# A nanobody against an archaeal SUI1 homolog

How do you hold on to a surface where oily side chains sit right beside negative charges? Covering the oily part releases water, but covering a carboxylate costs energy unless it finds a new partner. That is the problem posed by this site on an archaeal homolog of protein translation factor SUI1.

Here is the target: MSVEILDSILKGVFKEQQVIKIRVEKRKGHRDVTIITGFDTKDPELRKIVSELKSKLACGGTIKDDHVELQGDHRHKVKEFLIAKGFSESNILVE

And here is our starting nanobody: EVQLQASGGGLVQAGGSLRLSCAASRSIPNIKRTGWYRQAPGKQRELVASITSDGSTNYPDSVKGRFAISRDNAENTVYLQMNSLKPEDTAVYYCNTKIMFAKPFWGQGTQVTVSS

The two are predicted to dock like this:
Amino acid sequence: MSVEILDSILKGVFKEQQVIKIRVEKRKGHRDVTIITGFDTKDPELRKIVSELKSKLACGGTIKDDHVELQGDHRHKVKEFLIAKGFSESNILVE
Amino acid sequence: EVQLQASGGGLVQAGGSLRLSCAASRSIPNIKRTGWYRQAPGKQRELVASITSDGSTNYPDSVKGRFAISRDNAENTVYLQMNSLKPEDTAVYYCNTKIMFAKPFWGQGTQVTVSS
């Protein structure tokens, strides 16, 4: 067992504990949707945060049971918004 | 990448004391709260102590007056002092940390066994 293989496995496990993940999903009609996982969708503050984000990005979006969706590809703008709110860059993964 | 490590568990006689530690691998900014939970076999995981960013603490009646949570920011560590332990305190103890409106992330559990 090489150290590089073990290190790769361990990084995979700890990557799942990252706070926020931001990715893009392509939907029909060539539409992009930004998907954000890692929010506590039961936290009352989240509705306020998502409303602010939609206003800043001038886009539609919704809070689902386990993620947030925003119309369009806003991955990097969402990351910058979260950093401005106080998240560390190391806790945000843009895929 | 931040990791939480819970430690300090073990076997102790009823009436004894243990101190659990929840150490972060690096400083975590903007913590909303850190909590200790326990889960006994066949039971749901339950909160036993929490501490918010402003230092406020919360305990369920089952441990109030016996357990004390504290934070050492210089060591990136949150402690759970458990006194007057009872056999019903036997469980796996877990810590978690919540950053703002994100989901909490968890440390590995540590076993506490209280013998009569």

Numbering runs sequentially along each chain and follows no antibody scheme. Every structure and every verdict here comes from computation, and no affinity has been measured.

At the start, the binder's CDR3 loop sets F101 among the target's F39, L46, I49, L82 and F87, and hydrogen-bonds, backbone to backbone, with target G38 and D40. Binder K32 and K98 supply salt bridges. Each trial mutates the working design, our best so far, and is judged against it.

## 1. Positions 100 and 102

If we change M to G at position 100 and A to S at position 102, the working design is predicted to remain by far the better binder. In CDR3, M100 rests on target G86 and F87, and A102 also meets F87. The variant has no reliable pose. Both mutations take away nonpolar character beside one aromatic ring, which may explain it.

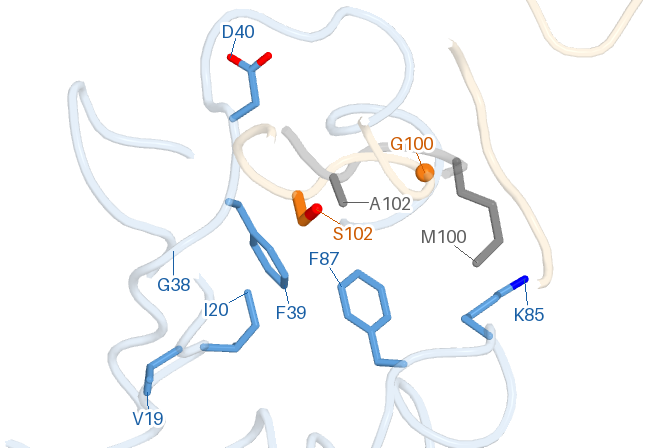
M100G and A102S near target G38, F39 and F87, with old side chains gray, new ones orange and target residues blue. These views use one predicted model apiece and draw its polar contacts as dashes; a bond that most other predictions lack is treated as absent in the text.

## 2. Positions 98 and 103

Now, when it comes to K to R at position 98 and K to L at position 103, predicted binding gets much worse. Binder K98 forms salt bridges with target D40 and D43, while K103 lies along G38, F39 and D40. The variant cannot be placed with confidence. Arginine keeps its charge but changes shape, and leucine removes a charge beside an acidic loop; either could matter.

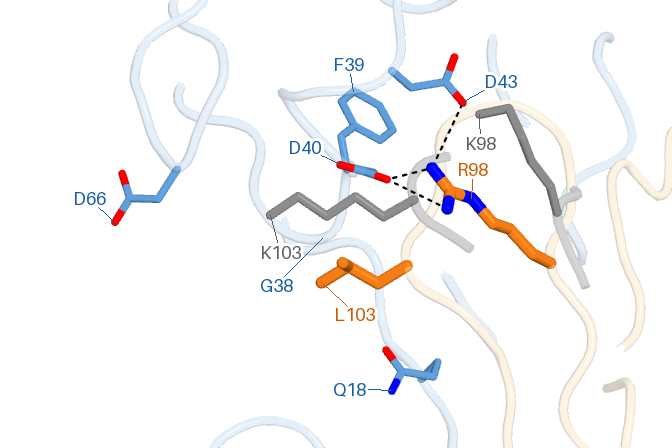
K98R and K103L beside target G38, D40 and D43.

## 3. Positions 34 and 100

There is reason to expect that T to E at position 34, with M to G at position 100, makes binding weaker. Position 34, in CDR1, has no steady contact either way. G100 gives up methionine's packing on target G86 and F87 and only grazes D43. Binder N30 shifts its hydrogen bond from the backbone of G86 to K85, and binder E1 gains one to S90. The lost packing is a plausible cause, though the added negative charge may contribute.

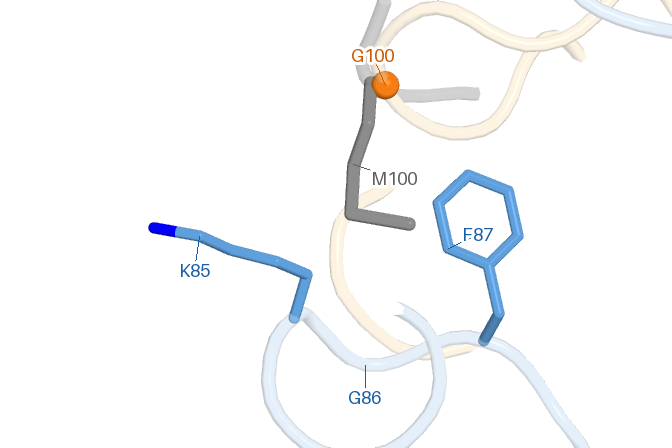
M100G beside target K85, G86 and F87.

## 4. Positions 99 and 101

Carrying I to V at position 99 and F to L at position 101, the modelled complex appears far less stable than the working design. Binder I99 leans on target F87, and F101 occupies the hydrophobic pocket. Both replacements are oily but smaller, and no convincing pose emerges. We cannot separate their effects.

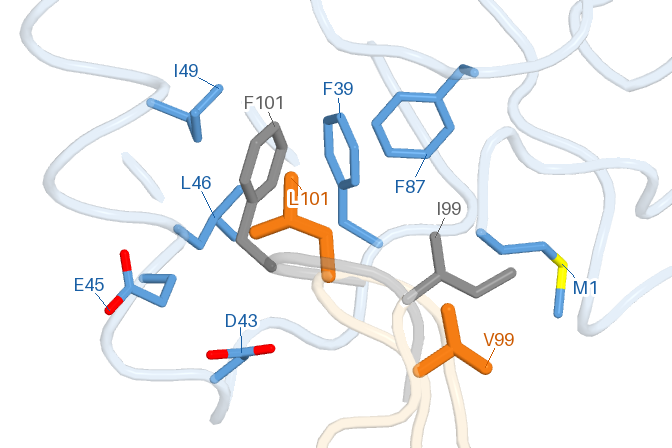
I99V and F101L near target F39, L46, I49 and F87.

## 5. Positions 98 and 103

In the variant with K to R at position 98 and K to G at position 103, the predicted interaction is greatly weakened. Again the binding mode is unresolved. Glycine removes the side chain that lies along target G38 to D40 and may loosen the loop. R98 is shared with trial 2, but never appears alone.

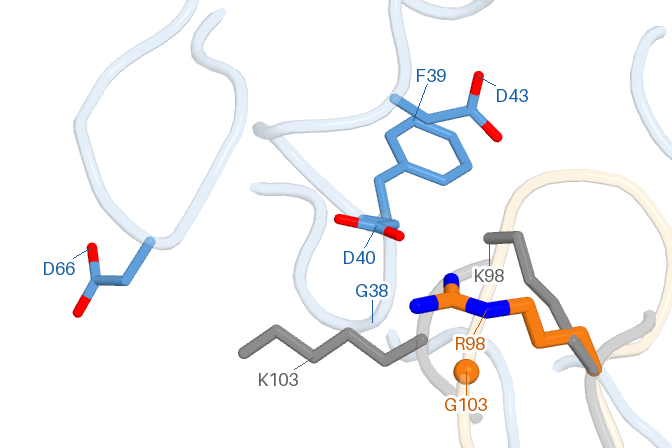
K98R and K103G near target D40 and D43, with the variant laid onto the earlier design's pose.

## 6. Positions 103 and 105

The binder is changed by K to A at position 103 and F to S at position 105. What follows for predicted binding is impairment. A103 keeps the backbone hydrogen bond to target G38 but loses lysine's packing on G38, F39 and D40. Further along CDR3, F105 only brushes Q17, and S105 only brushes Q18. So the backbone bond survives without lysine, but the side chain probably adds something.

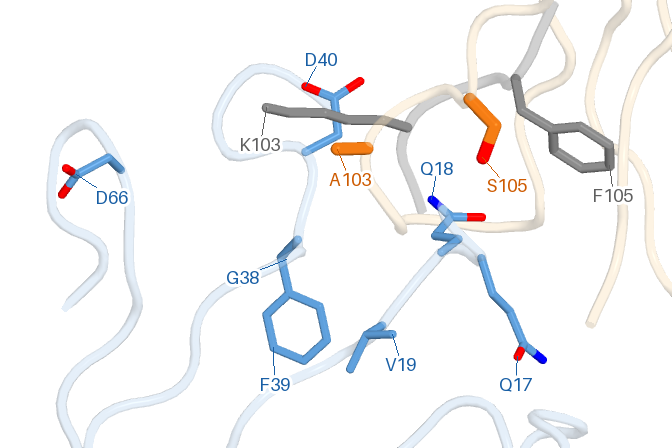
K103A and F105S with target Q17, Q18, G38 and D40.

## 7. Positions 30 and 103

If we change N to A at position 30 and K to N at position 103, we expect the working design to stay the better binder. In CDR1, alanine cannot make N30's hydrogen bond to the backbone of target G86. N103 still contacts G38 and D40 and adds a hydrogen bond to the F39 backbone, while binder F105 settles onto Q17. Those gains apparently do not repay the lost bond and charge.

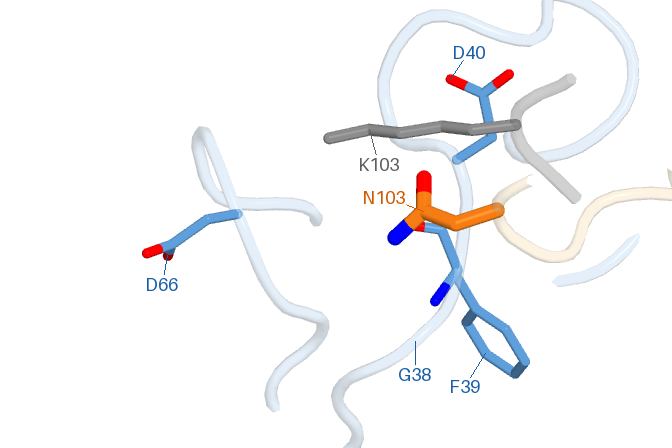
K103N beside target G38, F39 and D40.

## 8. Positions 32 and 102

Now take K to G at position 32 and A to S at position 102: computed binding gets much worse. Glycine removes CDR1's salt bridge to target D43, and serine puts a hydroxyl where alanine meets F87. No dependable pose remains. S102 also features in trial 1, which makes it a suspect without isolating it.

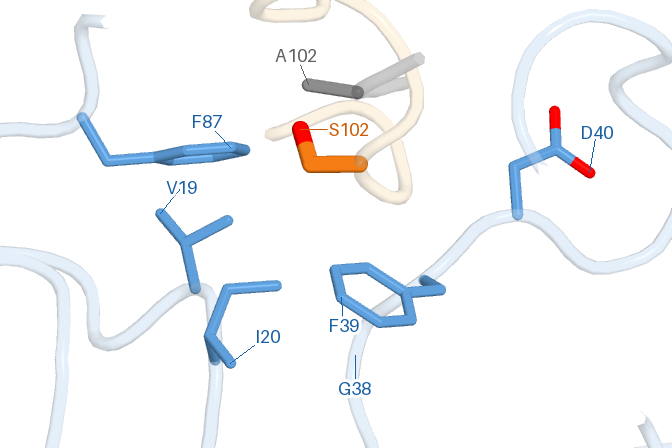
A102S near target I20, G38 and F87.

## 9. Positions 101 and 103

There is reason to expect that F to W at position 101, with K to Q at position 103, weakens binding. W101 keeps the pocket contacts and the backbone bond to target D40, and also reaches D43 and K85. Q103 keeps the G38 bond and adds one to the F39 backbone, but no longer packs on G38 or F39. More contacts need not mean better ones: the larger ring may crowd charged neighbours, or the lysine may be missed.

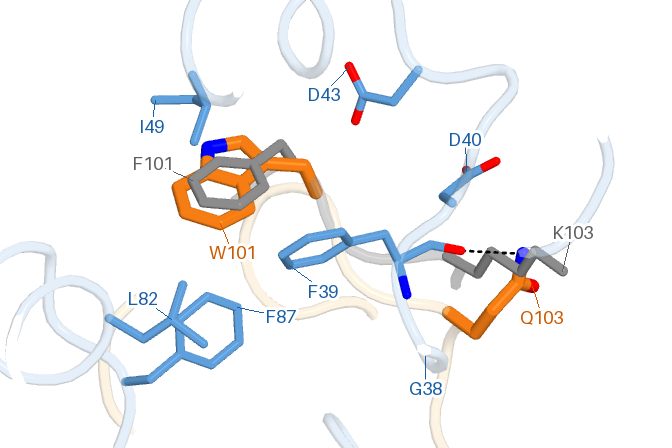
F101W and K103Q with target F39, D40, D43 and F87.

## 10. Positions 101 and 103

Carrying F to L at position 101 and K to L at position 103, the complex appears much less stable in the prediction. The pocket loses its aromatic ring, target D40 loses a neighbouring positive charge, and the pose becomes uncertain. Each leucine has already appeared in a poor pair, so this settles little.

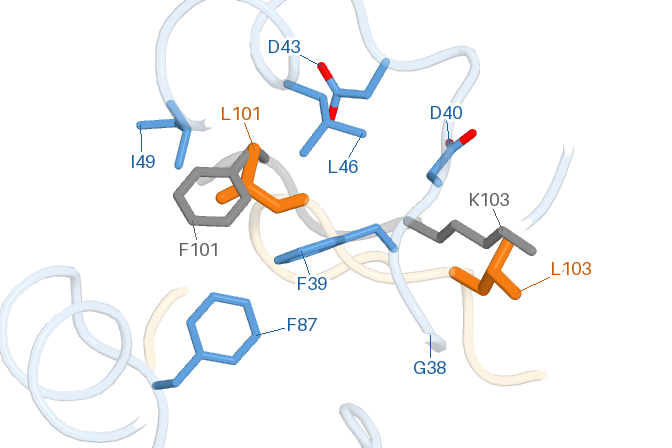
F101L and K103L near target F39, D40, L46 and F87.

## 11. Positions 101 and 102

With F to P at position 101 and A to V at position 102, the modelled interaction is sharply weakened. There is no trustworthy pose to inspect, but chemistry offers a clue. Proline lacks a backbone NH and restricts the chain, just where F101 pairs with the backbone of target D40. Valine also adds a branch beside F87.

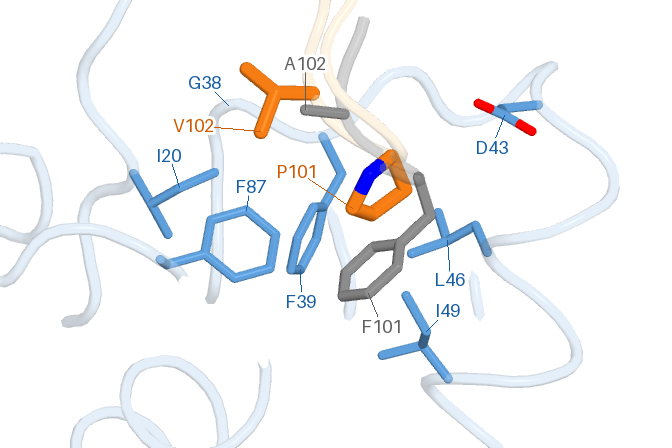
F101P and A102V near target I20, F39 and F87.

## 12. Positions 101 and 102

Next we change F to N at position 101 and A to Y at position 102. What follows is a large impairment of predicted binding. The variant finds no well-defined position on the target. A polar amide is probably a poor partner for target L46, I49 and F87, and tyrosine needs much more room than alanine.

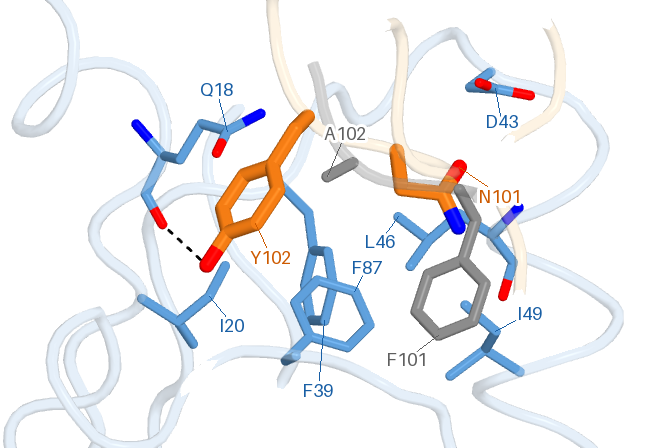
F101N and A102Y near target I20, L46, I49 and F87.

## 13. Positions 32 and 101

If we change K to R at position 32 and F to L at position 101, the working design is predicted to bind far better than the variant. Arginine could in principle keep the salt bridge to target D43, yet no firm pose appears. L101 has now fared badly with three different partners, which suggests a poor fit in the pocket.

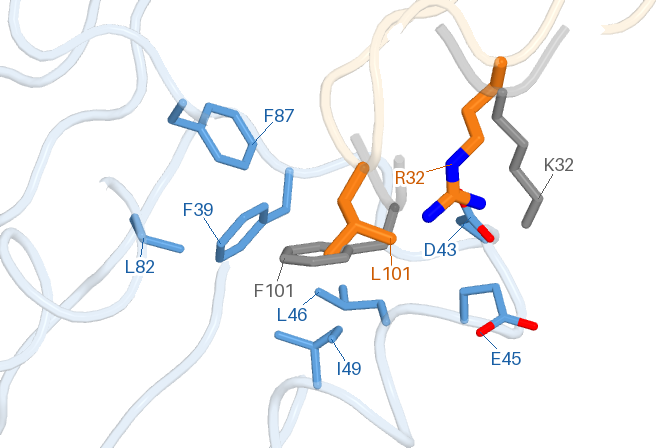
K32R and F101L near target D43, E45, L46 and F87.

## 14. Positions 99 and 105

Now, when it comes to I to Q at position 99 and F to W at position 105, predicted binding gets better. Q99 still rests on target F87. Where F105 hardly reaches Q17, W105 packs on Q17 and Q18 and hydrogen-bonds to the Q17 backbone. Binder V2 gains a backbone bond to Q18, though K103 loses its packing on D40. Tryptophan's broad ring and NH are the likelier source of the gain. Both mutations enter the working design.

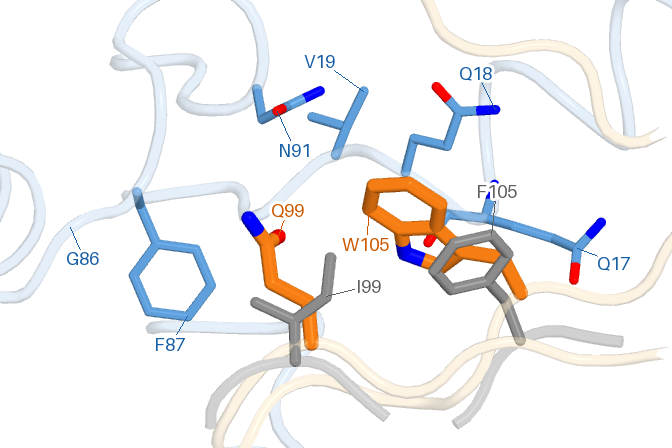
I99Q and F105W with target Q17, Q18 and F87.

## 15. Positions 99 and 102

There is reason to expect that Q to V at position 99, with A to H at position 102, makes binding stronger. V99 makes no steady contact. H102 keeps alanine's contact with target F87, adds packing on Q18 and I20, and hydrogen-bonds to the backbones of Q18 and G38. A ring with polar nitrogens seems well suited to this mixed surface. Elsewhere, binder E1 packs on K11 and F14, and K98 on D40. We carry both mutations forward.

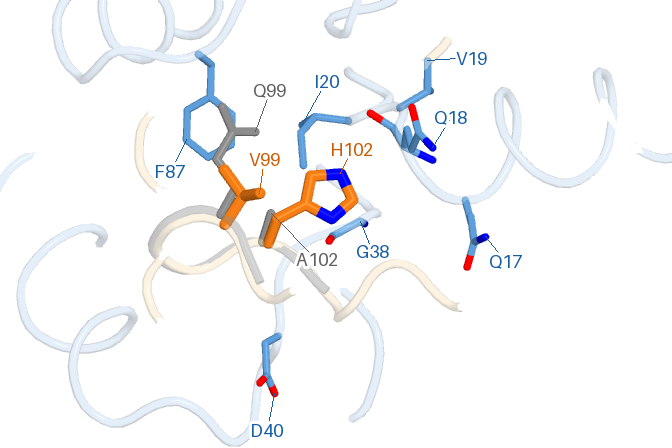
Q99V and A102H with target Q18, I20, G38 and F87.

## 16. Positions 102 and 105

Carrying H to A at position 102 and W to F at position 105, the computed complex appears less stable than the working design. A102 touches only target F87, so histidine's hydrogen bonds are gone. F105 still packs on Q17 and Q18. Binder E1 and Q3 lose their contacts on the target's first helix, while Q108 picks up F14. This supports H102 and W105 as a pair, with the contacts pointing more toward histidine.

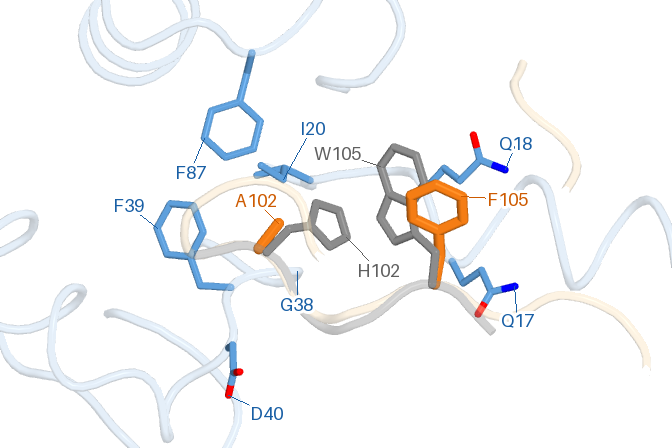
H102A and W105F with target Q17, Q18, G38 and F87.

## 17. Positions 32 and 104

In the variant with K to Y at position 32 and P to F at position 104, the predicted interaction is severely weakened. Binder K32 by now pairs with both target D43 and E45, which neutral tyrosine cannot do. P104 only skims Q17 and D40, but may hold CDR3 in shape. With no credible pose, either explanation stands.

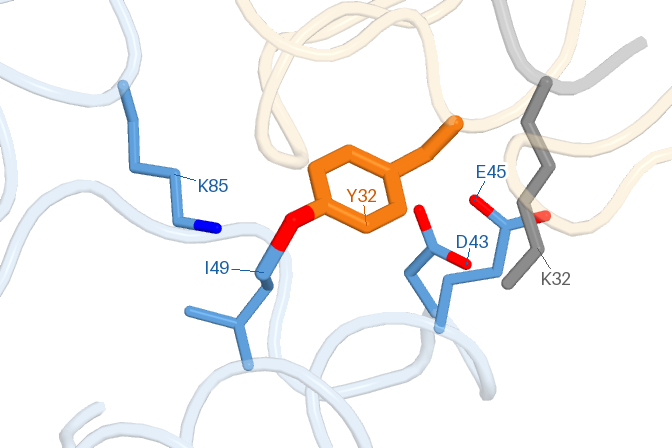
K32Y near target D43 and E45.

## 18. Positions 101 and 102

The binder is changed by F to V at position 101 and H to N at position 102. The predicted result is essentially no net effect, so the working design stays. V101 keeps the D40 backbone bond and most of the pocket, losing target L82 but meeting D43 and E45. N102 packs on I20 and F87 without histidine's hydrogen bonds, and binder K103 packs on F39. The contacts do not explain why valine is tolerated here when the leucine variants fare so badly.

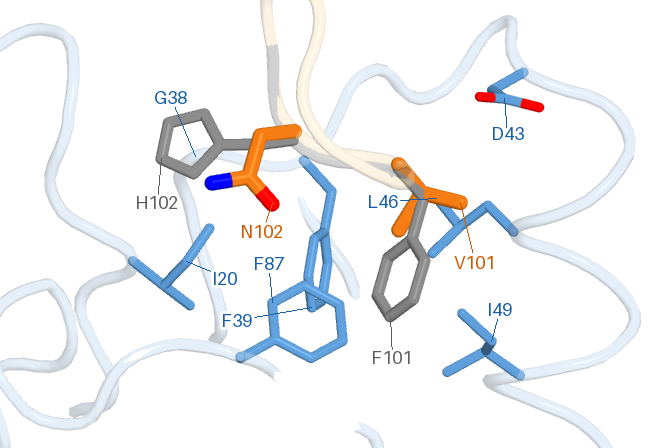
F101V and H102N with target I20, F39, L46 and F87.

## What this target wants

The best design comes from trial 15. It carries V99, H102 and W105, and is predicted to bind far better than the start, with a confidently modelled interface.

Its sequence is: EVQLQASGGGLVQAGGSLRLSCAASRSIPNIKRTGWYRQAPGKQRELVASITSDGSTNYPDSVKGRFAISRDNAENTVYLQMNSLKPEDTAVYYCNTKVMFHKPWWGQGTQVTVSS

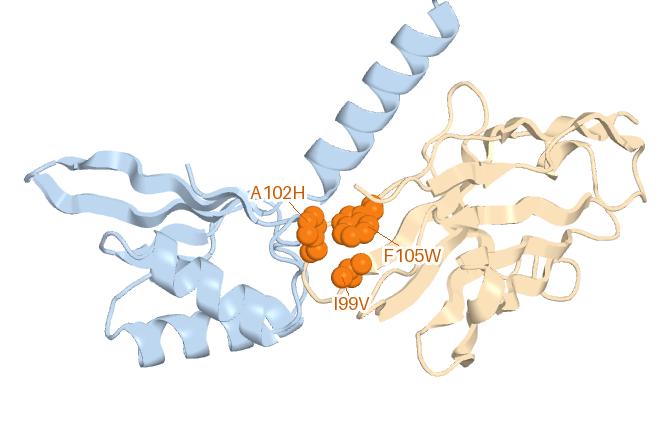
The whole final complex, with the target pale blue, the binder pale orange and side chains that differ from the start as orange spheres.

The predictions favor a CDR3 that pairs its backbone with target D40 and G38 through positions 101 and 103, and puts a hydrophobic side chain into the pocket at 101. Phenylalanine serves there, as does valine alongside N102. They favor histidine at 102, reaching both oily groups and backbone, and tryptophan at 105, against target Q17 and Q18. Position 99 needs no direct contact.

Around that core, they favor keeping lysines at 32 and 98 for the acidic patch of D40, D43 and E45, along with K103 beside it, and M100 and N30 at target G86.

They disfavor variants that replace those lysines, even with arginine, or that carry glycine at 100, serine at 102, or leucine, proline or asparagine at 101. Every mutation here arrives with a partner, so these warnings apply most firmly to the pairs we have seen.